The target is the enamine deaminase RidA from Alphaproteobacteria. The site is a patch of helices and neighbouring loops, where many lysines lie among glycines, aromatic residues and a few acidic side chains.

Target sequence: MAIKFHNPKSVALAGKYSLGAEVAPDARLLYVSGQVGVDSKGKLGAGIEKQVELTWKNIGQVLKSAGMGYKDIVKITGFITDARYMTAYREVRGRFIGEPYPASTLVVVSGLADPGMMVEIEVVAAK

Starting minibinder, 86 residues: GKLEKLYKFFKTFLAGKKLEVKDGKLWIYLEPDPDEEELDVDFEQWYVEELIETFKDKYGLSAKYEMEKGKNKKGQTVLVAIVELV

This is the structural model for those sequences.
């Protein structure tokens, strides 16, 4: 198995993530650059739900190019520009990420590279 | 049963898509979003395959699929994936 998940009961866990994801020494690693909610022509999706969906589809294209899939993700780092986007972020992410859940960080930031960008997500995958 | 488990699993990952159980199989209807010109057929097929593998890893149940292409009223390509437990 390329990934071992650690969820000690001594640390609170309140969501769909793992506290730790340990990668096997012989696994190959893929670092996916932060993706934003643009389509193949670079047009931003209308609204947070569409932008999160496009972001995950863009991540999927990179994973596919490396012979990996969403199940190979070990770490997600998410950035949203408004705390009120959190529900949409989690709900749409659940369409791509299931058990066993990767390690995860989510941060609310004051802005991204362009003012219309609502979300950016980077991942690390291992297989 | 097993077919209900398959439906619920795919429904989680394909929320917002039309899914139905018909003739003992799971039928998945894939269309471009309203703001898309065309469906990315290769990606959608790859994603169905990924979900079948994830389902097998989680539940130990194998499935096969058929993919049929069609056209909607706008002339855009649509896909129907028909997933059957093996």

All structures here are models, and each change's effect on binding is computed rather than measured. Every variant is compared with the reference, the best design so far.

In the starting design, F13 on the first helix rests on target R95, F96 and G98. An acidic binder loop reaches target K41, K50 and Q61. The second helix lays F43, W46 and Y47 across the region around target G60 and Y70, and pairs D57 with target K71.

The first variant is F43L+E50H, both in the second helix. F43 lies against target K57, G60 and Q61, and E50 against target G69. The pair is predicted to be strongly deleterious. No reliable bound arrangement emerges, so there are no new contacts to read, and this variant alone cannot say which substitution is responsible.

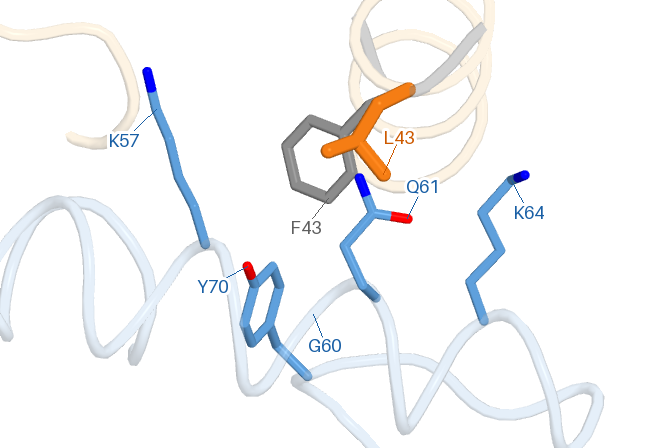
F43L, laid onto the earlier design's pose near target K57, G60, Q61, K64 and Y70, with the old side chain gray, the new one orange and target residues blue. Throughout, dashed lines are the polar contacts of just the one model drawn; the text goes by what most predictions agree on, which may be fewer bonds.

F43E replaces the same ring, on target K57, G60 and Q61, with an acid. This is predicted to be strongly deleterious, and the binder cannot be placed with confidence. Glycine leaves backbone exposed for a flat ring to cover, a job glutamate probably does poorly even with a lysine nearby.

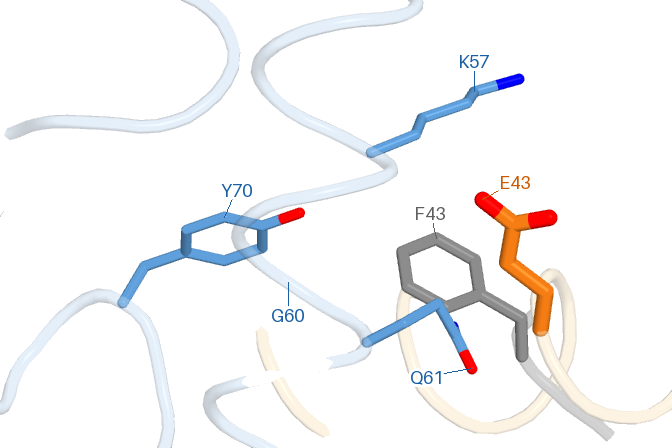
F43E beside target K57, G60, Q61 and Y70.

D35R+E53D alters the binder's loop residue D35, which forms a salt bridge with target K50, and its helical E53, which only grazes target K71. The result is predicted to be highly deleterious, with no dependable model of the complex. Putting a positive charge opposite a lysine is a plausible cause, though the two substitutions are not separated.

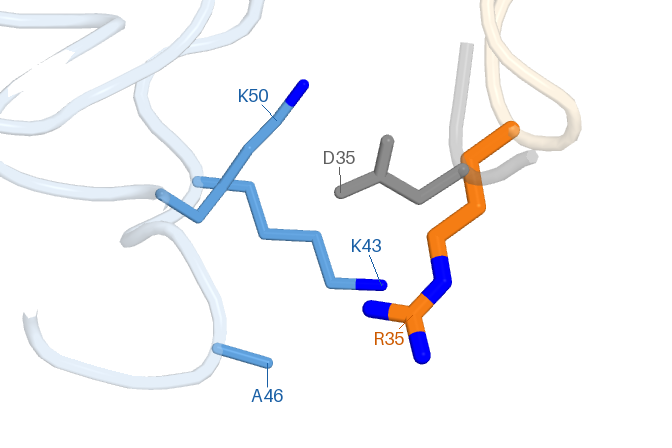
D35R with target K43, A46 and K50.

F13W enlarges the first-helix ring that rests on target R95, F96 and G98. It is predicted to be deleterious. Tryptophan keeps those neighbours and adds target I97, so the contacts do not explain the loss. Touching more of the target need not mean fitting it better.

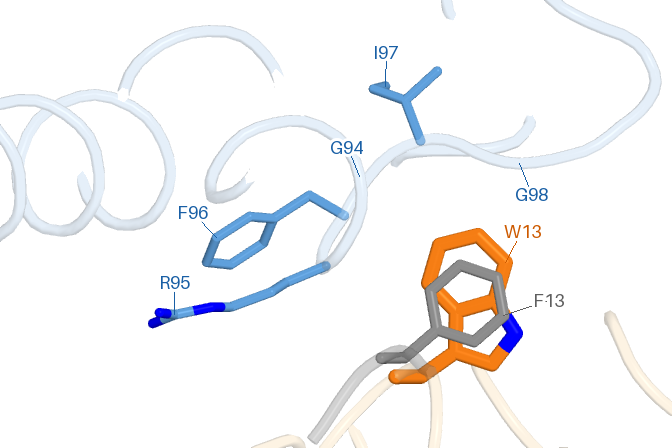
F13W against target G94, R95, F96, I97 and G98.

F43L now appears alone, putting a branched side chain where the ring meets target K57, G60 and Q61. It is predicted to be strongly deleterious, and no trustworthy pose results. Leucine is therefore enough to cause a large loss without E50H. The position seems to need the shape or reach of an aromatic ring as well as its hydrophobicity.

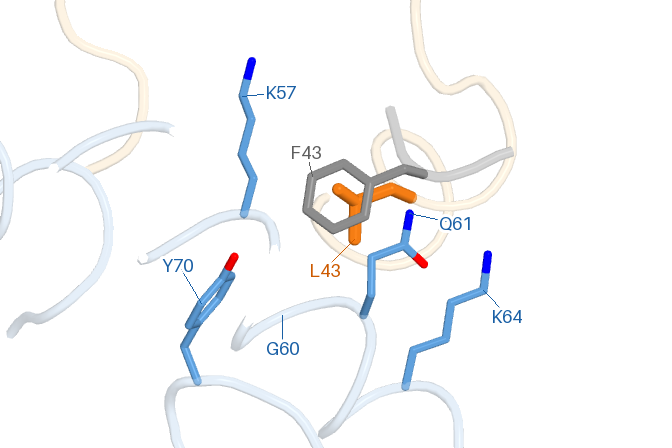
F43L among target K57, G60, Q61, K64 and Y70.

W46D exchanges the second-helix tryptophan spanning target G60, K64, G69 and Y70 for a small acid. The change is predicted to be severely deleterious. The binder's placement becomes uncertain, probably because aspartate cannot cover the broad surface that the indole did.

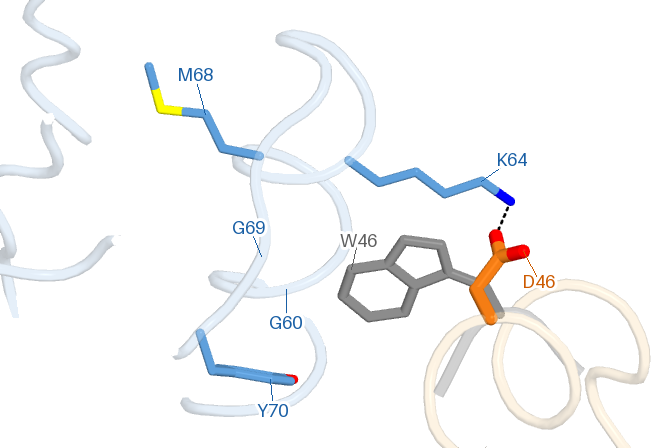
W46D near target G60, K64, M68, G69 and Y70.

E37D+F43Y shortens the loop acid paired with target K41 and adds a hydroxyl to the ring on target K57, G60 and Q61. Together they are predicted to be beneficial, and both enter the reference. D37 keeps the salt bridge. Y43 stays against target K57 and Q61, leaves G60 and forms a hydrogen bond to target Y70, while binder W46 loses contact with target G69. A retained ring with a new polar anchor could explain the gain, but neither substitution is tested alone.

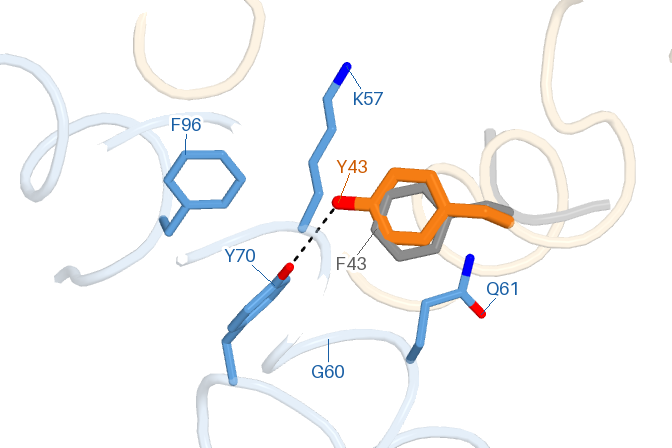
F43Y with target K57, G60, Q61, Y70 and F96.

F13Q+E50I changes the ring on target R95, F96 and G98, along with the glutamate beside target G69. This variant is predicted to be strongly deleterious. Q13 only skims target G94, R95 and F96, and I50 hardly reaches target G69. Looser packing at either position may be responsible, despite a new contact between binder Y47 and target F96.

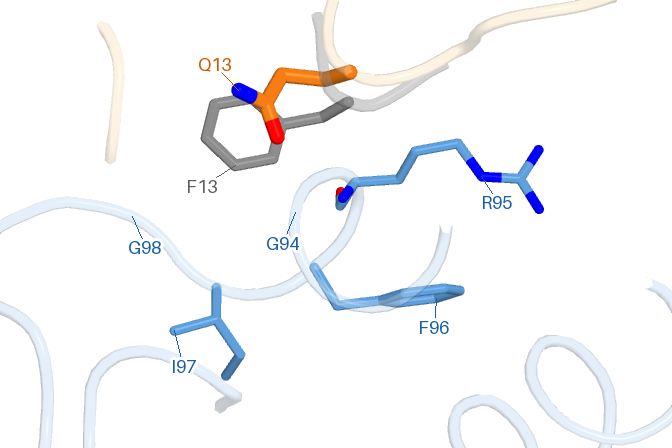
F13Q beside target G94, R95, F96, I97 and G98.

D57Q removes the charge from the second-helix residue that forms a salt bridge with target K71. The effect is predicted to be neutral, so the reference keeps D57. Glutamine still leans on that lysine, while new salt bridges join binder E50 to target K71 and binder K58 to target E99. These may compensate for the lost pair.

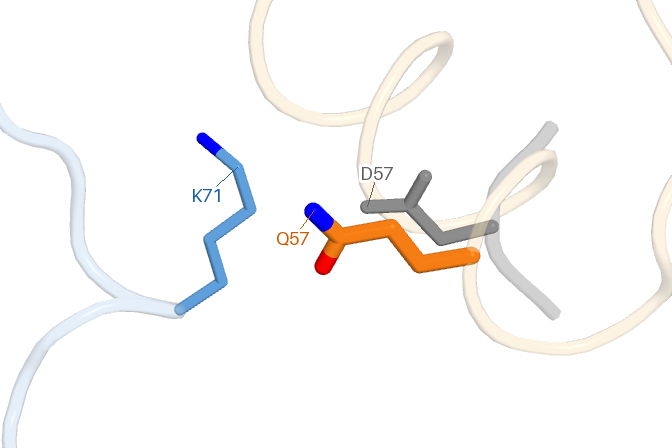
D57Q next to target K71.

In F13V+D33Y, valine replaces the ring on target R95, F96 and G98. Tyrosine replaces a loop aspartate that pairs with target K50 but also sits near the like charge of target E53. The combination is predicted to be highly deleterious. Y33 contacts both of those residues and hydrogen-bonds to target E53, and binder Y47 gains target F96, but V13 merely brushes target R95. As with Q13, lost packing is a likely contributor, although the missing salt bridge may matter too.

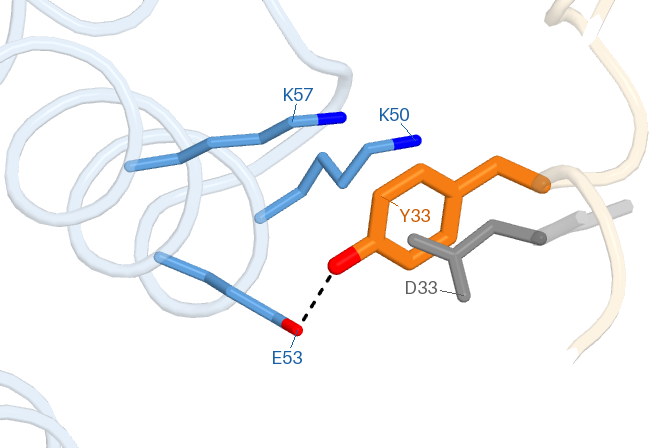
D33Y with target K50, E53 and K57.

D37E+D42E lengthens two binder acids, one in the loop paired with target K41 and one in the second helix scarcely reaching target K64. This is predicted to be neutral and is not carried forward. Both contacts stay as they were. Position 37 apparently accepts either acid, which indirectly points to Y43 as the source of the earlier gain.

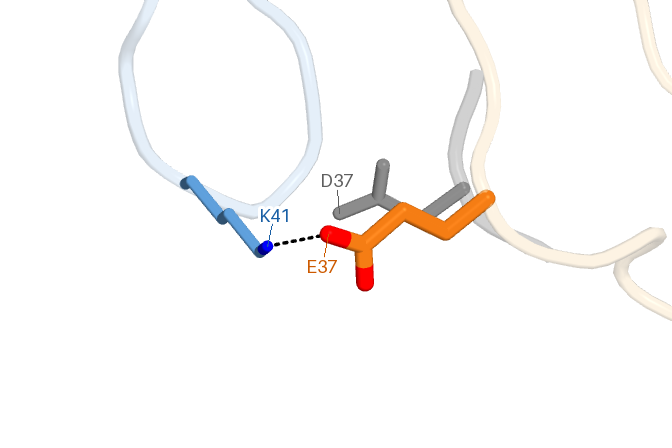
D37E beside target K41.

T54W puts a large ring on the second helix, where threonine makes only glancing contact with target K71. It is predicted to be beneficial and joins the reference. W54 lies against target K71, I97 and G98 and hydrogen-bonds to the backbone of target E99. The indole probably fills space that threonine could not reach, with its NH supplying a polar anchor.

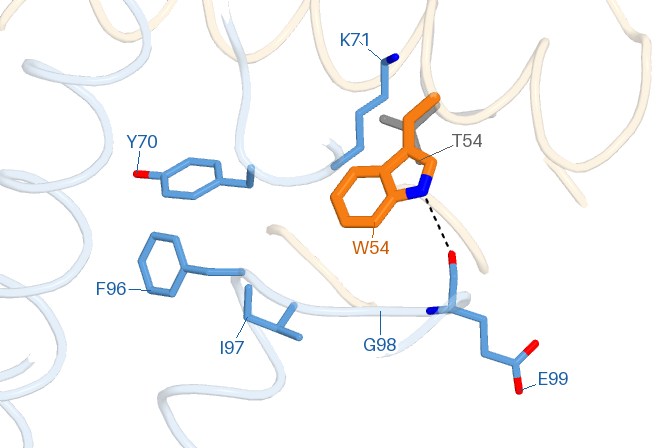
T54W among target Y70, K71, F96, I97, G98 and E99.

Y47F removes the hydroxyl from a second-helix residue that rests on target Y70 and hydrogen-bonds to the backbone of target R95. The substitution is predicted to be beneficial and is carried forward. F47 keeps the ring contact without the hydrogen bond, and binder W54 now also meets target Y70. The hydroxyl may not have repaid the cost of shedding water, or its removal may let the neighbouring rings settle better.

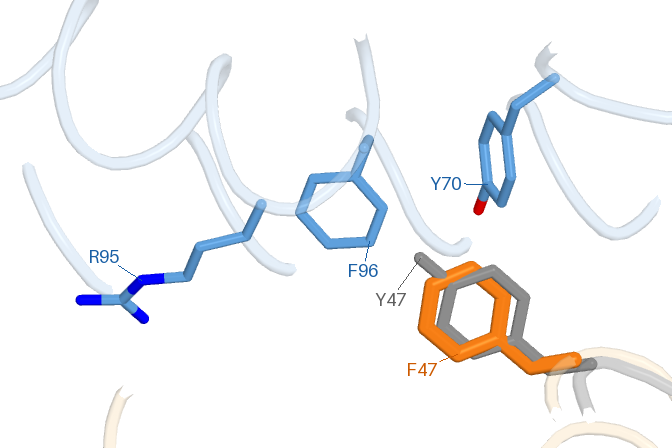
Y47F with target Y70, R95 and F96.

D57Q is tried on this updated reference, again replacing the acid paired with target K71. It is predicted to be neutral, and D57 stays. Q57 remains against the lysine and binder E50 takes over the salt bridge, while binder W54 loses contact with target Y70. A charge at position 57 seems dispensable when another acid can stand in.

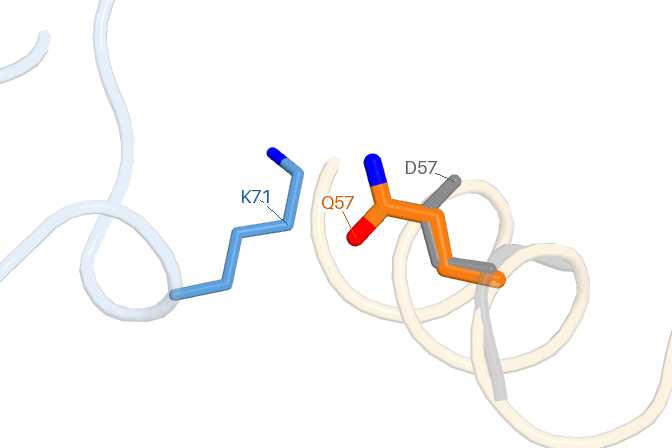
D57Q beside target K71.

Y43F+W54D changes two binder rings. In the current reference, Y43 touches target K57 and hydrogen-bonds to target Y70, while W54 covers target Y70, K71, I97 and G98 and bonds to the E99 backbone. The pair is predicted to be deleterious. F43 lies on target K57, G60 and Q61, D54 retains only target K71, and binder F47 picks up target F96. Losing both hydrogen bonds and the indole's packing probably outweighs the added contacts.

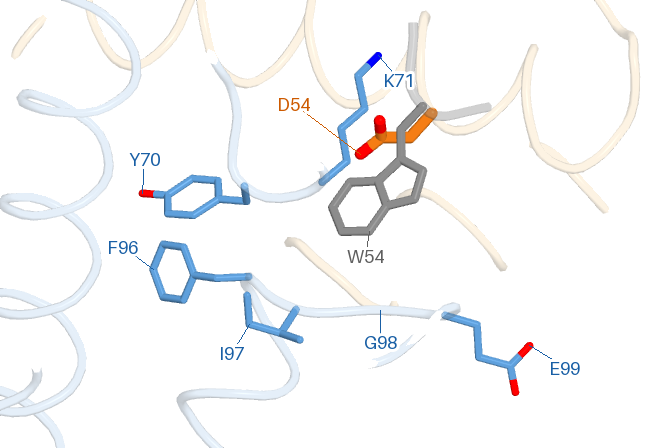
W54D near target Y70, K71, F96, I97, G98 and E99.

Y43F+W54T restores the starting residues in place of the tyrosine bonded to target Y70 and the tryptophan spanning target Y70, K71 and I97 to E99. This is predicted to be strongly deleterious. Binder F43 and F47 make the same contacts as in the previous variant, but T54 hardly reaches target K71. The two variants differ only at position 54, so aspartate appears less costly there than threonine, perhaps because its charge suits the lysine.

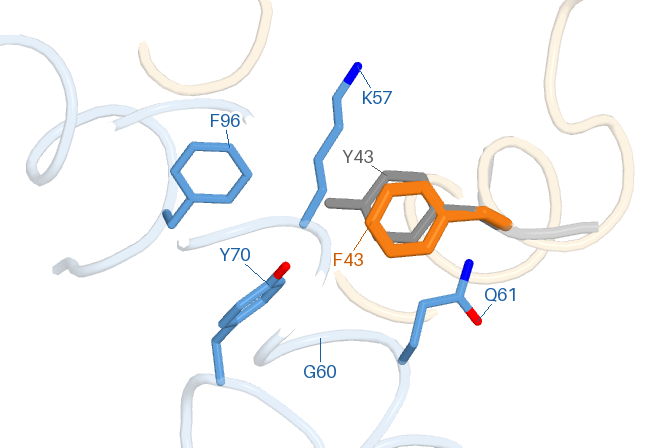
Y43F with target K57, G60, Q61, Y70 and F96.

The best design overall is E37D+F43Y+Y47F+T54W. Its interface is modelled with confidence, and it is predicted to bind far better than the starting design.

Final sequence: GKLEKLYKFFKTFLAGKKLEVKDGKLWIYLEPDPDEDELDVDYEQWFVEELIEWFKDKYGLSAKYEMEKGKNKKGQTVLVAIVELV

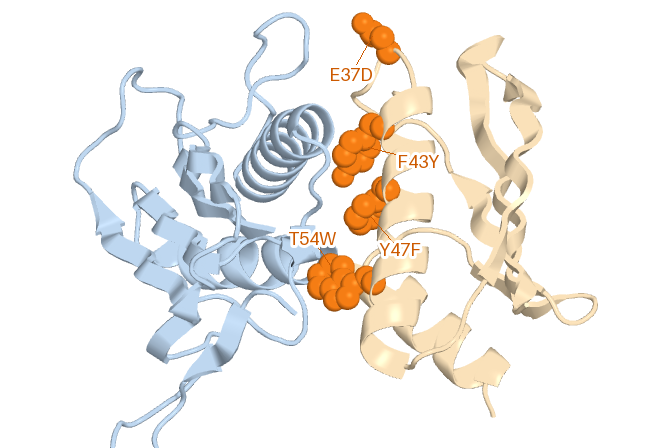
The whole final complex, with the target pale blue, the binder pale orange and the side chains that differ from the start shown as orange spheres.

Against this target, the predictions favor an aromatic face on the binder's second helix, gathered around target Y70. That means a ring at 43, preferably tyrosine, tryptophan at 46, phenylalanine at 47, and tryptophan at 54 to reach the target loop from I97 to E99. On the first helix, they favor phenylalanine at 13 against target R95, F96 and G98.

Around this core, the favored design keeps acids facing lysines: binder D33 and D35 at target K50, binder E36 at target K57, and either acid at 37 for target K41. Binder position 57 accepts aspartate or glutamine. The predictions argue against replacing the core rings with aliphatic or small polar side chains and against enlarging F13. With less certainty, they also argue against placing a positive charge opposite target K50.